A tyrosine on one of the target's helices marks this site, with a pair of phenylalanines nearby and lysines along one edge. The target is the alcohol dehydrogenase YqhD from the Chryseobacterium group, possibly a single domain of it, and the binder is a 63-residue miniprotein. All structures here are computer models, and the effects on binding are predicted from them rather than measured.

Target sequence: MADDFNYDAAGNFMWCCTMALNGLIQKGVITDWAVHAMGHELTAYFGIDHARTLAVIAPSHYRYNFETKKGKLAQYAERVWGIKDGTLEEKAEAGIKKMEEFFHSLDIKTKLSEYTEDYKGTAERVEKAFTDRKWSGLGEYKKLTPQDAYKIVEMSY

Starting binder: MTLKEFKVLMQLAAVDSDKIPPEVFRMAMKAVARFSEENGISPVNIEARYDPKENRVYARPLH

Computed backbone of the complex, before any changes:
């Protein structure tokens, strides 16, 4: 009963939203796939469960790509956290901070060094893995390179 | 998938969720989380449906 038709076809007057969340999230239909790809590498190397790896990568990803993500982050901050005051940039940054605080309130750590003492070298491994698989142009705007993944992972130490 | 994992994924989805009205997305997150807690069912096994006439989200086991 996950029916994407209802989102697209019924947008004017009446519509039904049916979610099979596992399939939609796993396919990146409603999440930034670059975050998933980098997080998956952390699971593969360290055995950290996937959702925690997303909590490690996402804040750094949003900060690294701030100029392209700030519109969505400001909207998120307002709609989810009720942050209505401030410039676009101020709301976007507050949104990232609120997300981190929310994860911490769930006892979910947002830095790789909090999961392993062996975190150094991870950025190099992820960059190499993406290069070897020829994964480039990930993310919403298809601009994330293996070198960008290096920086984002390094920022998540 | 645990409830903690679901809550993490939903925060990320909330940033990028242009395909679902934000108010409906918020209602669905709450309905799935509540249903999961009350019934001991993983969020991956829960189907949520929005009814625009009632402006309400219903949850049930996904089969």

The binder lays its first helix across the site, past the target's Tyr76, Phe102 and Phe103. Each trial alters the best design so far, which I call the parent. Substituted residues are always the binder's, and the partners they touch are the target's.

The first trial combines p.Ala14Gly, p.Asp16Asn and p.Lys19Asp. Ala14 rests on Tyr76, Asp16 forms salt bridges with Lys69 and Lys72, and Lys19 grazes Tyr7 and Val29. With these in place, predicted binding falls steeply, and no reliable pose emerges. Glycine may loosen the helix, while asparagine gives up the charge that attracts the lysines.

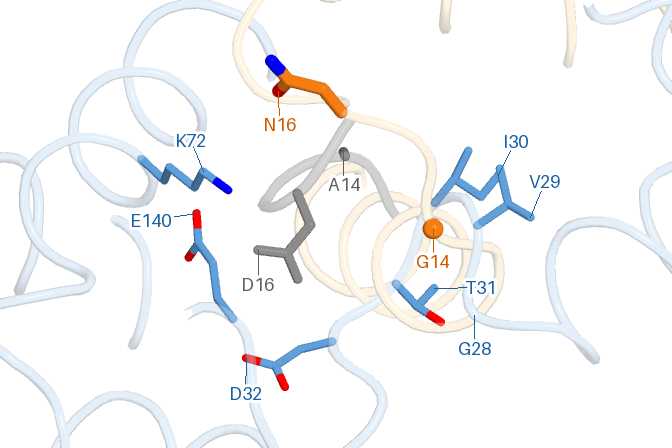
The p.Asp16Asn and p.Ala14Gly variant overlaid on the parent's pose near Thr31, Asp32 and Lys72, with old side chains gray, new ones orange and target residues blue. In every panel, a dashed line is a polar contact in that particular model; the discussion ignores those that don't recur across predictions.

Next come p.Glu5Asp, p.Gln11Glu and p.Ala14Leu. Glu5 touches Ala51, Ala14 touches Tyr76, and Gln11 hydrogen-bonds to Tyr76 amid Met99, Phe102 and Phe103. Following these substitutions, the binder is expected to bind far less tightly. Its placement is uncertain, but burying a charge among those nonpolar rings could be costly.

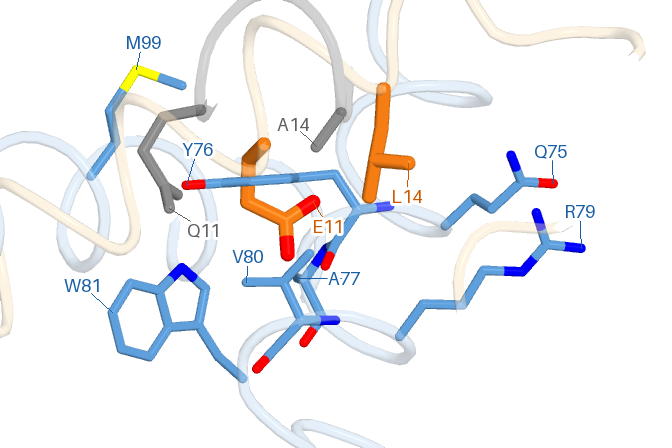
p.Gln11Glu and p.Ala14Leu, overlaid on the parent's pose, near Tyr76, Trp81 and Met99.

Trial 3 pairs p.Lys7Glu with p.Val15Lys. Lys7 lies along Phe102 and Leu106, and Val15 sits against Tyr62, Leu73 and Tyr76. This variant is predicted to engage the target much less strongly than the parent, and it finds no convincing position. I suspect the lysine placed in a hydrophobic pocket, although either substitution could contribute.

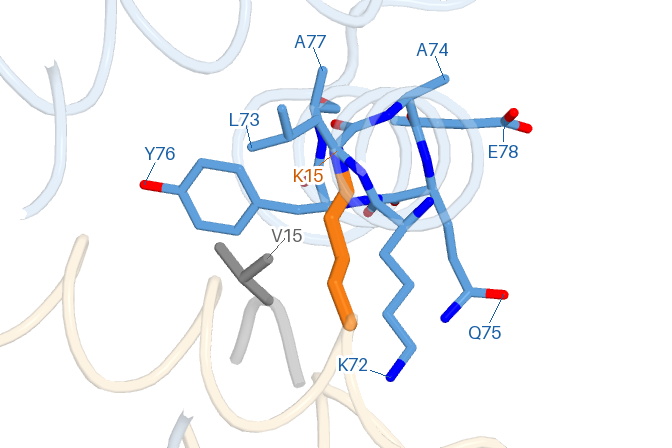
p.Val15Lys, overlaid on the parent's pose, beside Lys72, Leu73 and Tyr76.

In p.Lys7Tyr, p.Asp16Tyr and p.Leu62Glu, tyrosines replace the lysine on Phe102 and the salt-bridging aspartate, while Leu62 has no regular partner. The set leaves the design a weaker binder in the prediction. The model cannot place it with confidence, and losing the acid beside the target's lysines is one plausible cause.

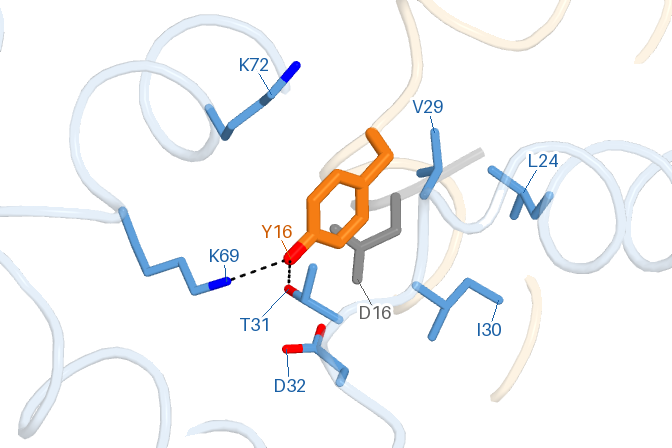
p.Asp16Tyr with Thr31, Asp32, Lys69 and Lys72.

Trial 5 brings p.Val8Gly, p.Leu9Met and p.Tyr50Trp. Val8 contacts Ala51 and Phe103, Leu9 contacts Ile25 and Leu54, and Tyr50 skims Cys17. Carrying all three, the binder is modelled to attach far less firmly, without a settled pose. Glycine would remove a packing side chain and favor helix fraying.

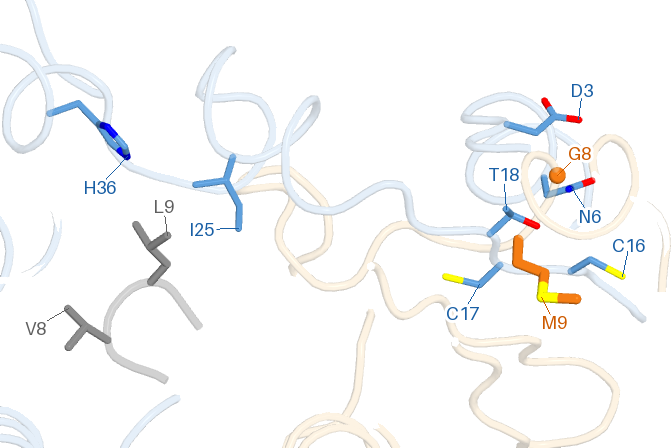
p.Val8Gly and p.Leu9Met, overlaid on the parent's pose, with Cys17, Ile25 and His36.

The lone substitution p.Ala48Leu enlarges a strand residue that only brushes Cys17 and Thr18. Adding it should make binding weaker, by the model's estimate. No dependable pose results; leucine may crowd the target or the binder's own fold, but such faint contacts explain little.

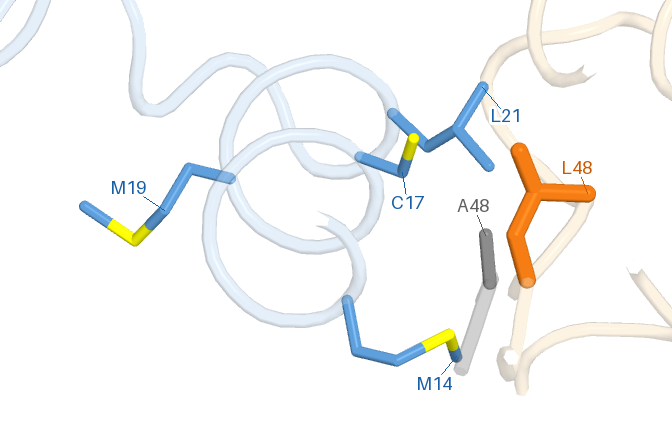
p.Ala48Leu near Met14, Cys17 and Leu21.

Trial 7 makes p.Lys4Ala, p.Phe6Leu and p.Ile46Thr. Lys4 hydrogen-bonds to the Leu106 backbone and leans on Ile108, Phe6 covers Leu21, and Ile46 has no lasting contact. With these in place, computed binding drops sharply and the docking becomes uncertain. Trimming two contacting side chains may loosen the start of the helix.

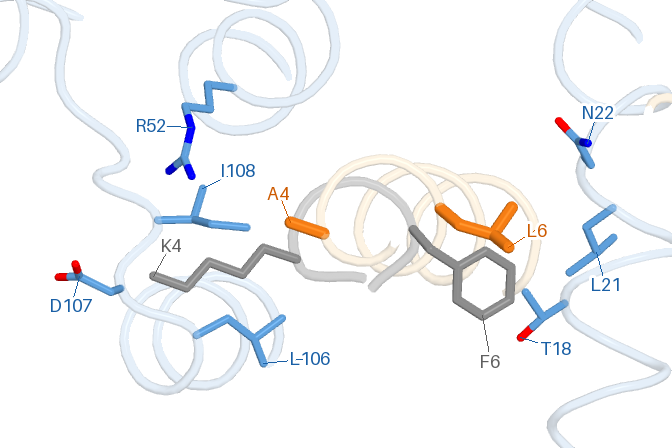
p.Lys4Ala and p.Phe6Leu with Leu21, Arg52, Leu106 and Ile108.

The neighboring substitutions p.Met10Ala and p.Gln11Val alter the methionine on Leu21 and Ile25 and the glutamine bonded to Tyr76. Following them, the binder is predicted to bind less tightly. There is no trustworthy pose to inspect, though both replacements are shorter and may fail to reach their partners.

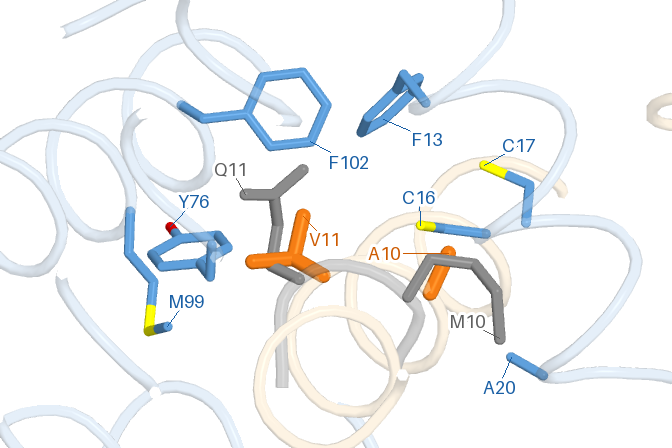
p.Gln11Val and p.Met10Ala with Cys17, Tyr76, Met99 and Phe102.

With p.Ile46Gly and p.Pro52Val, neither original residue touches the target consistently. The variant engages it less strongly than the parent in the model. The replacements make no regular contact either, yet the binder moves: its Phe6 gains Cys17, while its Met10, Ala13 and Asp16 lose Ile25, Ile30 and Thr31, respectively. The effect probably travels through the fold.

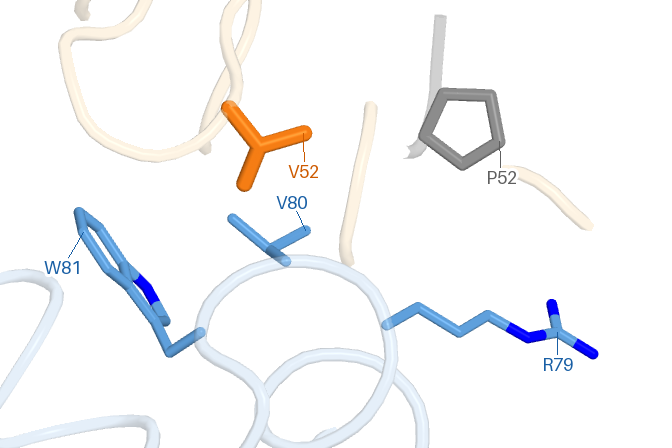
p.Pro52Val, with the parent laid onto the new pose, near Arg79, Val80 and Trp81.

Trial 10 is p.Val8Ala alone, at the valine between Ala51 and Phe103. It leaves the design a much weaker predicted binder, with no credible pose. Alanine suits helices well, so the likely cause is lost hydrophobic packing, which also fits the earlier glycine variant.

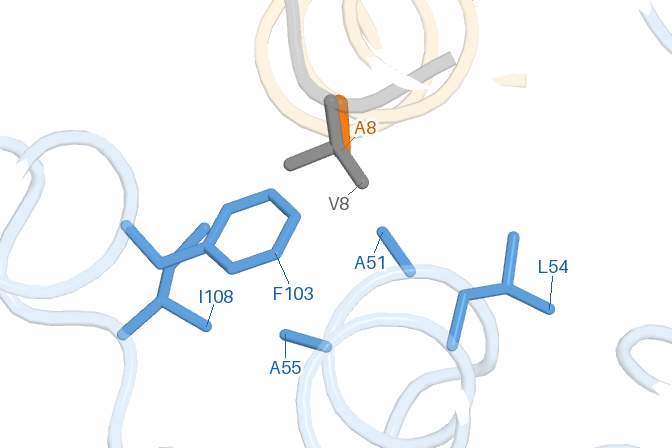
p.Val8Ala among Ala51, Leu54, Phe103 and Ile108.

Then come p.Asp16Glu, p.Ser17Asn and p.Val44Glu. Asp16 pairs with the two lysines but lies near the acidic Asp32 and Glu140; Ser17 grazes Ile30, and Val44 grazes Asn22. Carrying these, the binder is expected to attach more firmly, and all three pass into the new parent. Glu16 keeps both salt bridges and escapes the close approach to Glu140. Asn17 makes backbone hydrogen bonds with Gln75 and Arg79, and Glu44 meets Leu21. Reduced repulsion and added bonds may outweigh a little lost packing elsewhere, but no substitution can take sole credit.

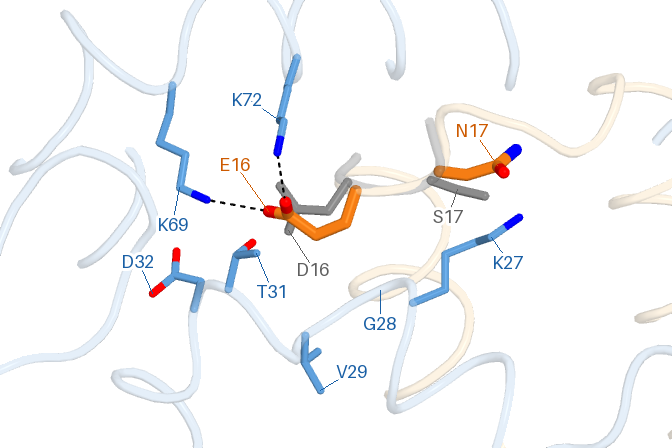
p.Asp16Glu and p.Ser17Asn with Gly28, Asp32, Lys69 and Lys72.

Trial 12, p.Gln11Leu, replaces the glutamine that bonds to Tyr76 and touches Phe102 and Phe103. Adding it should make little difference to predicted binding, and the parent stays. Leucine gives up the hydrogen bond but packs against Tyr76, Trp81, Met99 and both phenylalanines. Broader nonpolar contact apparently compensates.

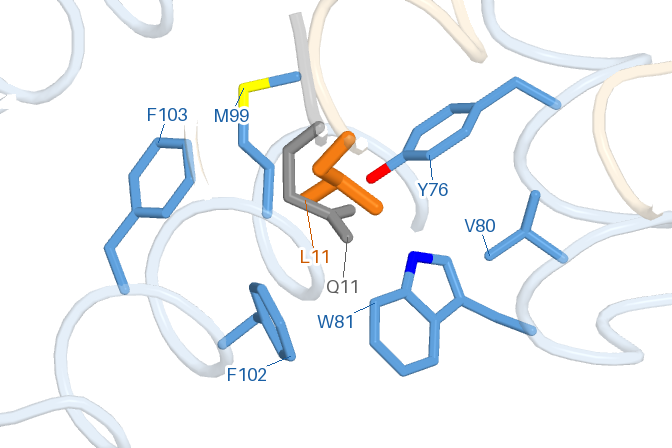
p.Gln11Leu among Tyr76, Trp81, Met99, Phe102 and Phe103.

Trial 13 groups p.Ala13His, p.Phe25Tyr and p.Lys53Ser. Ala13 brushes Leu24, Phe25 packs against it, and Lys53 has no steady partner. With these in place, modelled binding falls a long way. The pose shifts, His13 takes up Leu24, and neither Tyr25 nor Ser53 holds a contact. The binder's Asn17 loses its bond to Gln75, while its Asp18 gains a backbone bond with Arg79. The bulkier histidine may displace the helix.

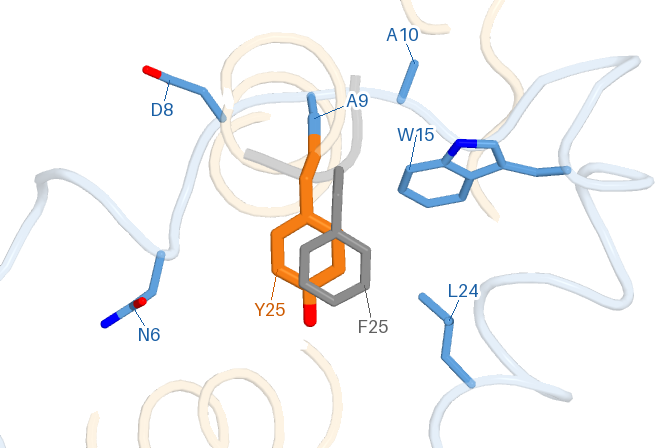
p.Phe25Tyr with Trp15 and Leu24.

The single substitution p.Glu47Lys reverses the charge of a strand residue that just reaches Thr18. Following it, the binder is predicted to bind more tightly, so Lys47 is kept. The lysine lies against Met14 in a shifted pose, while the binder's Phe6 leaves Leu21 and its Val15 leaves Lys72. Its long aliphatic stem may suit the methionine, though the contacts only partly explain the gain.

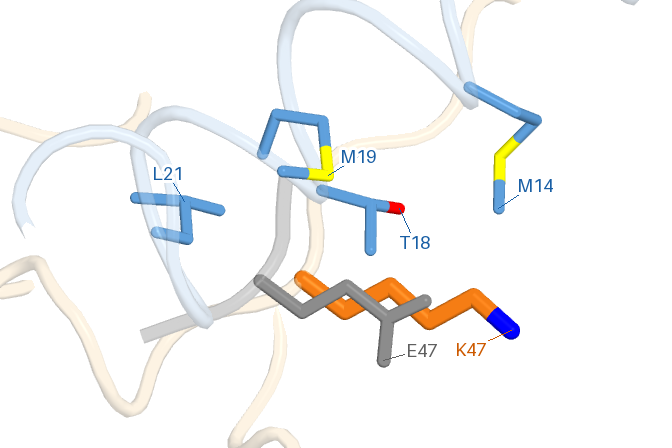
p.Glu47Lys with Met14, Thr18 and Leu21.

Trial 15 pairs p.Leu9Tyr with p.Phe25Leu. In this parent, Leu9 only skims His36 and Leu54, and Phe25 has no regular contact. The variant is computed to engage the target far less strongly. Tyr9 packs against Ile25, Ala51 and Leu54, Leu25 grazes Leu21 and Leu24, and the binder moves. The extra contact may come at the price of a poorly seated helix.

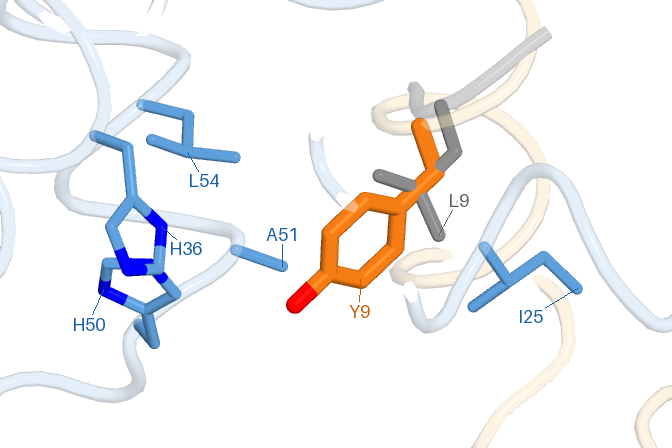
p.Leu9Tyr with Ile25, Ala51 and Leu54.

Next are p.Val15Gly, p.Glu16Asp and p.Ile46Leu. Val15 fills the pocket by Tyr62, Leu73 and Tyr76, Glu16 reaches both lysines, and Ile46 stays clear of the target. Together they leave a far weaker binder by prediction, with no secure pose. Since the starting design docks with Asp16, the emptied valine pocket is my main suspect.

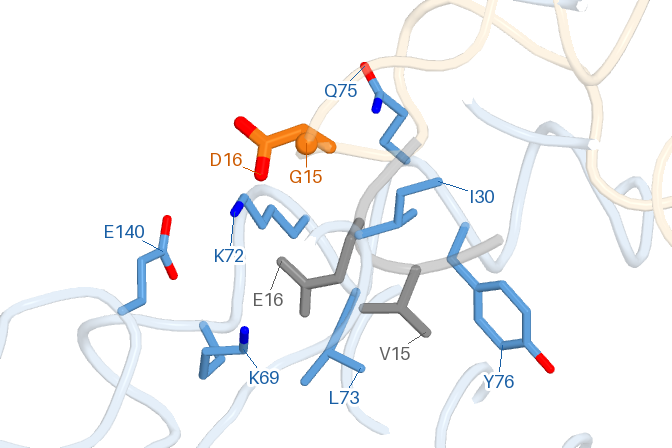
p.Glu16Asp and p.Val15Gly, overlaid on the parent's pose, with Lys69, Lys72, Leu73 and Tyr76.

In trial 17, p.Phe25Ala and p.Ala33Val alter two residues of the second helix, neither in steady contact with the target. Carrying both, the binder is predicted to attach more firmly and becomes the parent. The new residues also make no lasting contact, but the pose adjusts: the binder's Leu12 gains Ala58 and Phe103, and its Val15 gains Met99. Repacking within the binder may seat the first helix better.

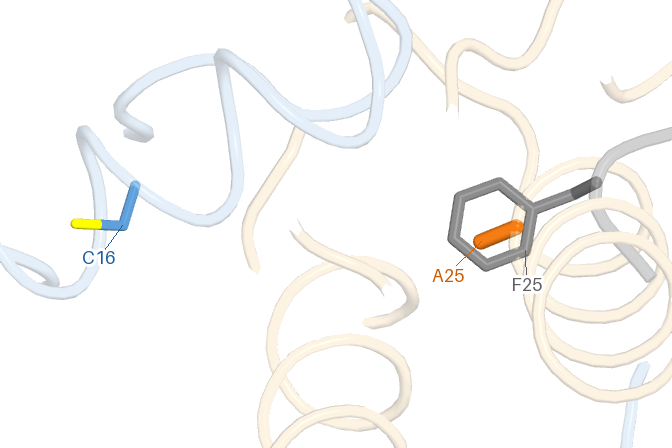
p.Phe25Ala with the target's Cys16.

Trial 18 combines p.Val8Phe, p.Gln11Val and p.Arg26Tyr. Val8 touches Phe103 and Ile108, Gln11 bonds to Tyr76, and Arg26 bonds to the Val80 backbone. Adding these should make binding much weaker in the model. Phe8 spreads onto Ala51, Leu54 and Ala55, and Tyr26 reaches Trp81, but both hydrogen bonds vanish and the binder's Met29 loses Phe102. Those losses, or crowding by the new rings, may outweigh the added packing.

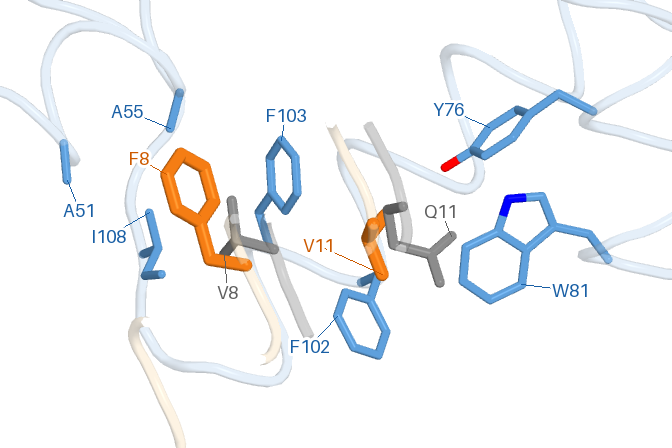
p.Val8Phe and p.Gln11Val with Ala51, Tyr76, Phe102 and Phe103.

The best design overall comes from trial 17 and carries p.Asp16Glu, p.Ser17Asn, p.Phe25Ala, p.Ala33Val, p.Val44Glu and p.Glu47Lys. Its interface is modelled with confidence, and its predicted binding is far better than the starting design's.

Final binder: MTLKEFKVLMQLAAVENDKIPPEVARMAMKAVVRFSEENGISPENIKARYDPKENRVYARPLH

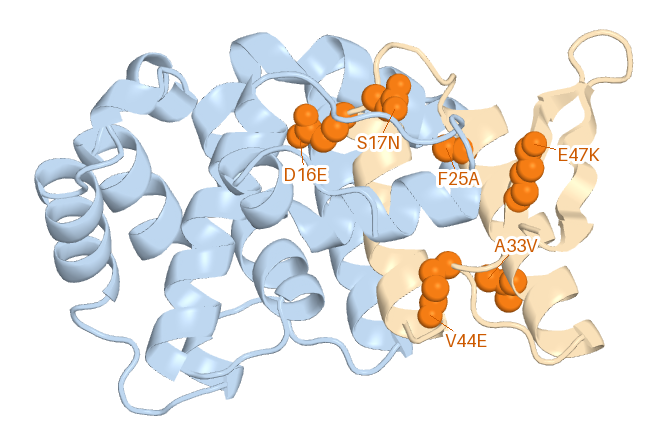
The final complex, with the target pale blue, the binder pale orange and side chains that differ from the start shown as orange spheres.

The predictions favor a helix that presents moderately sized hydrophobic side chains: binder Val8 against the target's Phe103 and Ile108, Leu12 against Leu54, Ala58, Met99 and Phe103, and Val15 against Tyr62, Leu73, Tyr76 and Met99. Binder position 11 accepts either glutamine bonded to Tyr76 or leucine packed around it.

At the polar rim, the favored design has Glu16, which in the final model hydrogen-bonds to Thr31 and Tyr62 in place of its earlier salt bridges. The binder's Asp18 and Glu23 pair with the target's Lys72 and Arg79, and its Lys4 and Arg26 bond to the backbone of Leu106 and Val80. Farther out, lysine is preferred to glutamate at binder position 47, and Ala25 with Val33 appears to help indirectly.

The clearest things to avoid are shrinking Val8 to alanine and enlarging Ala48 to leucine, each unfavorable on its own. Glycine in the first helix, charges at 11 or 15, and aromatic rings at 8, 9 or 13 also fare badly in the predictions, although only ever in combination with other substitutions.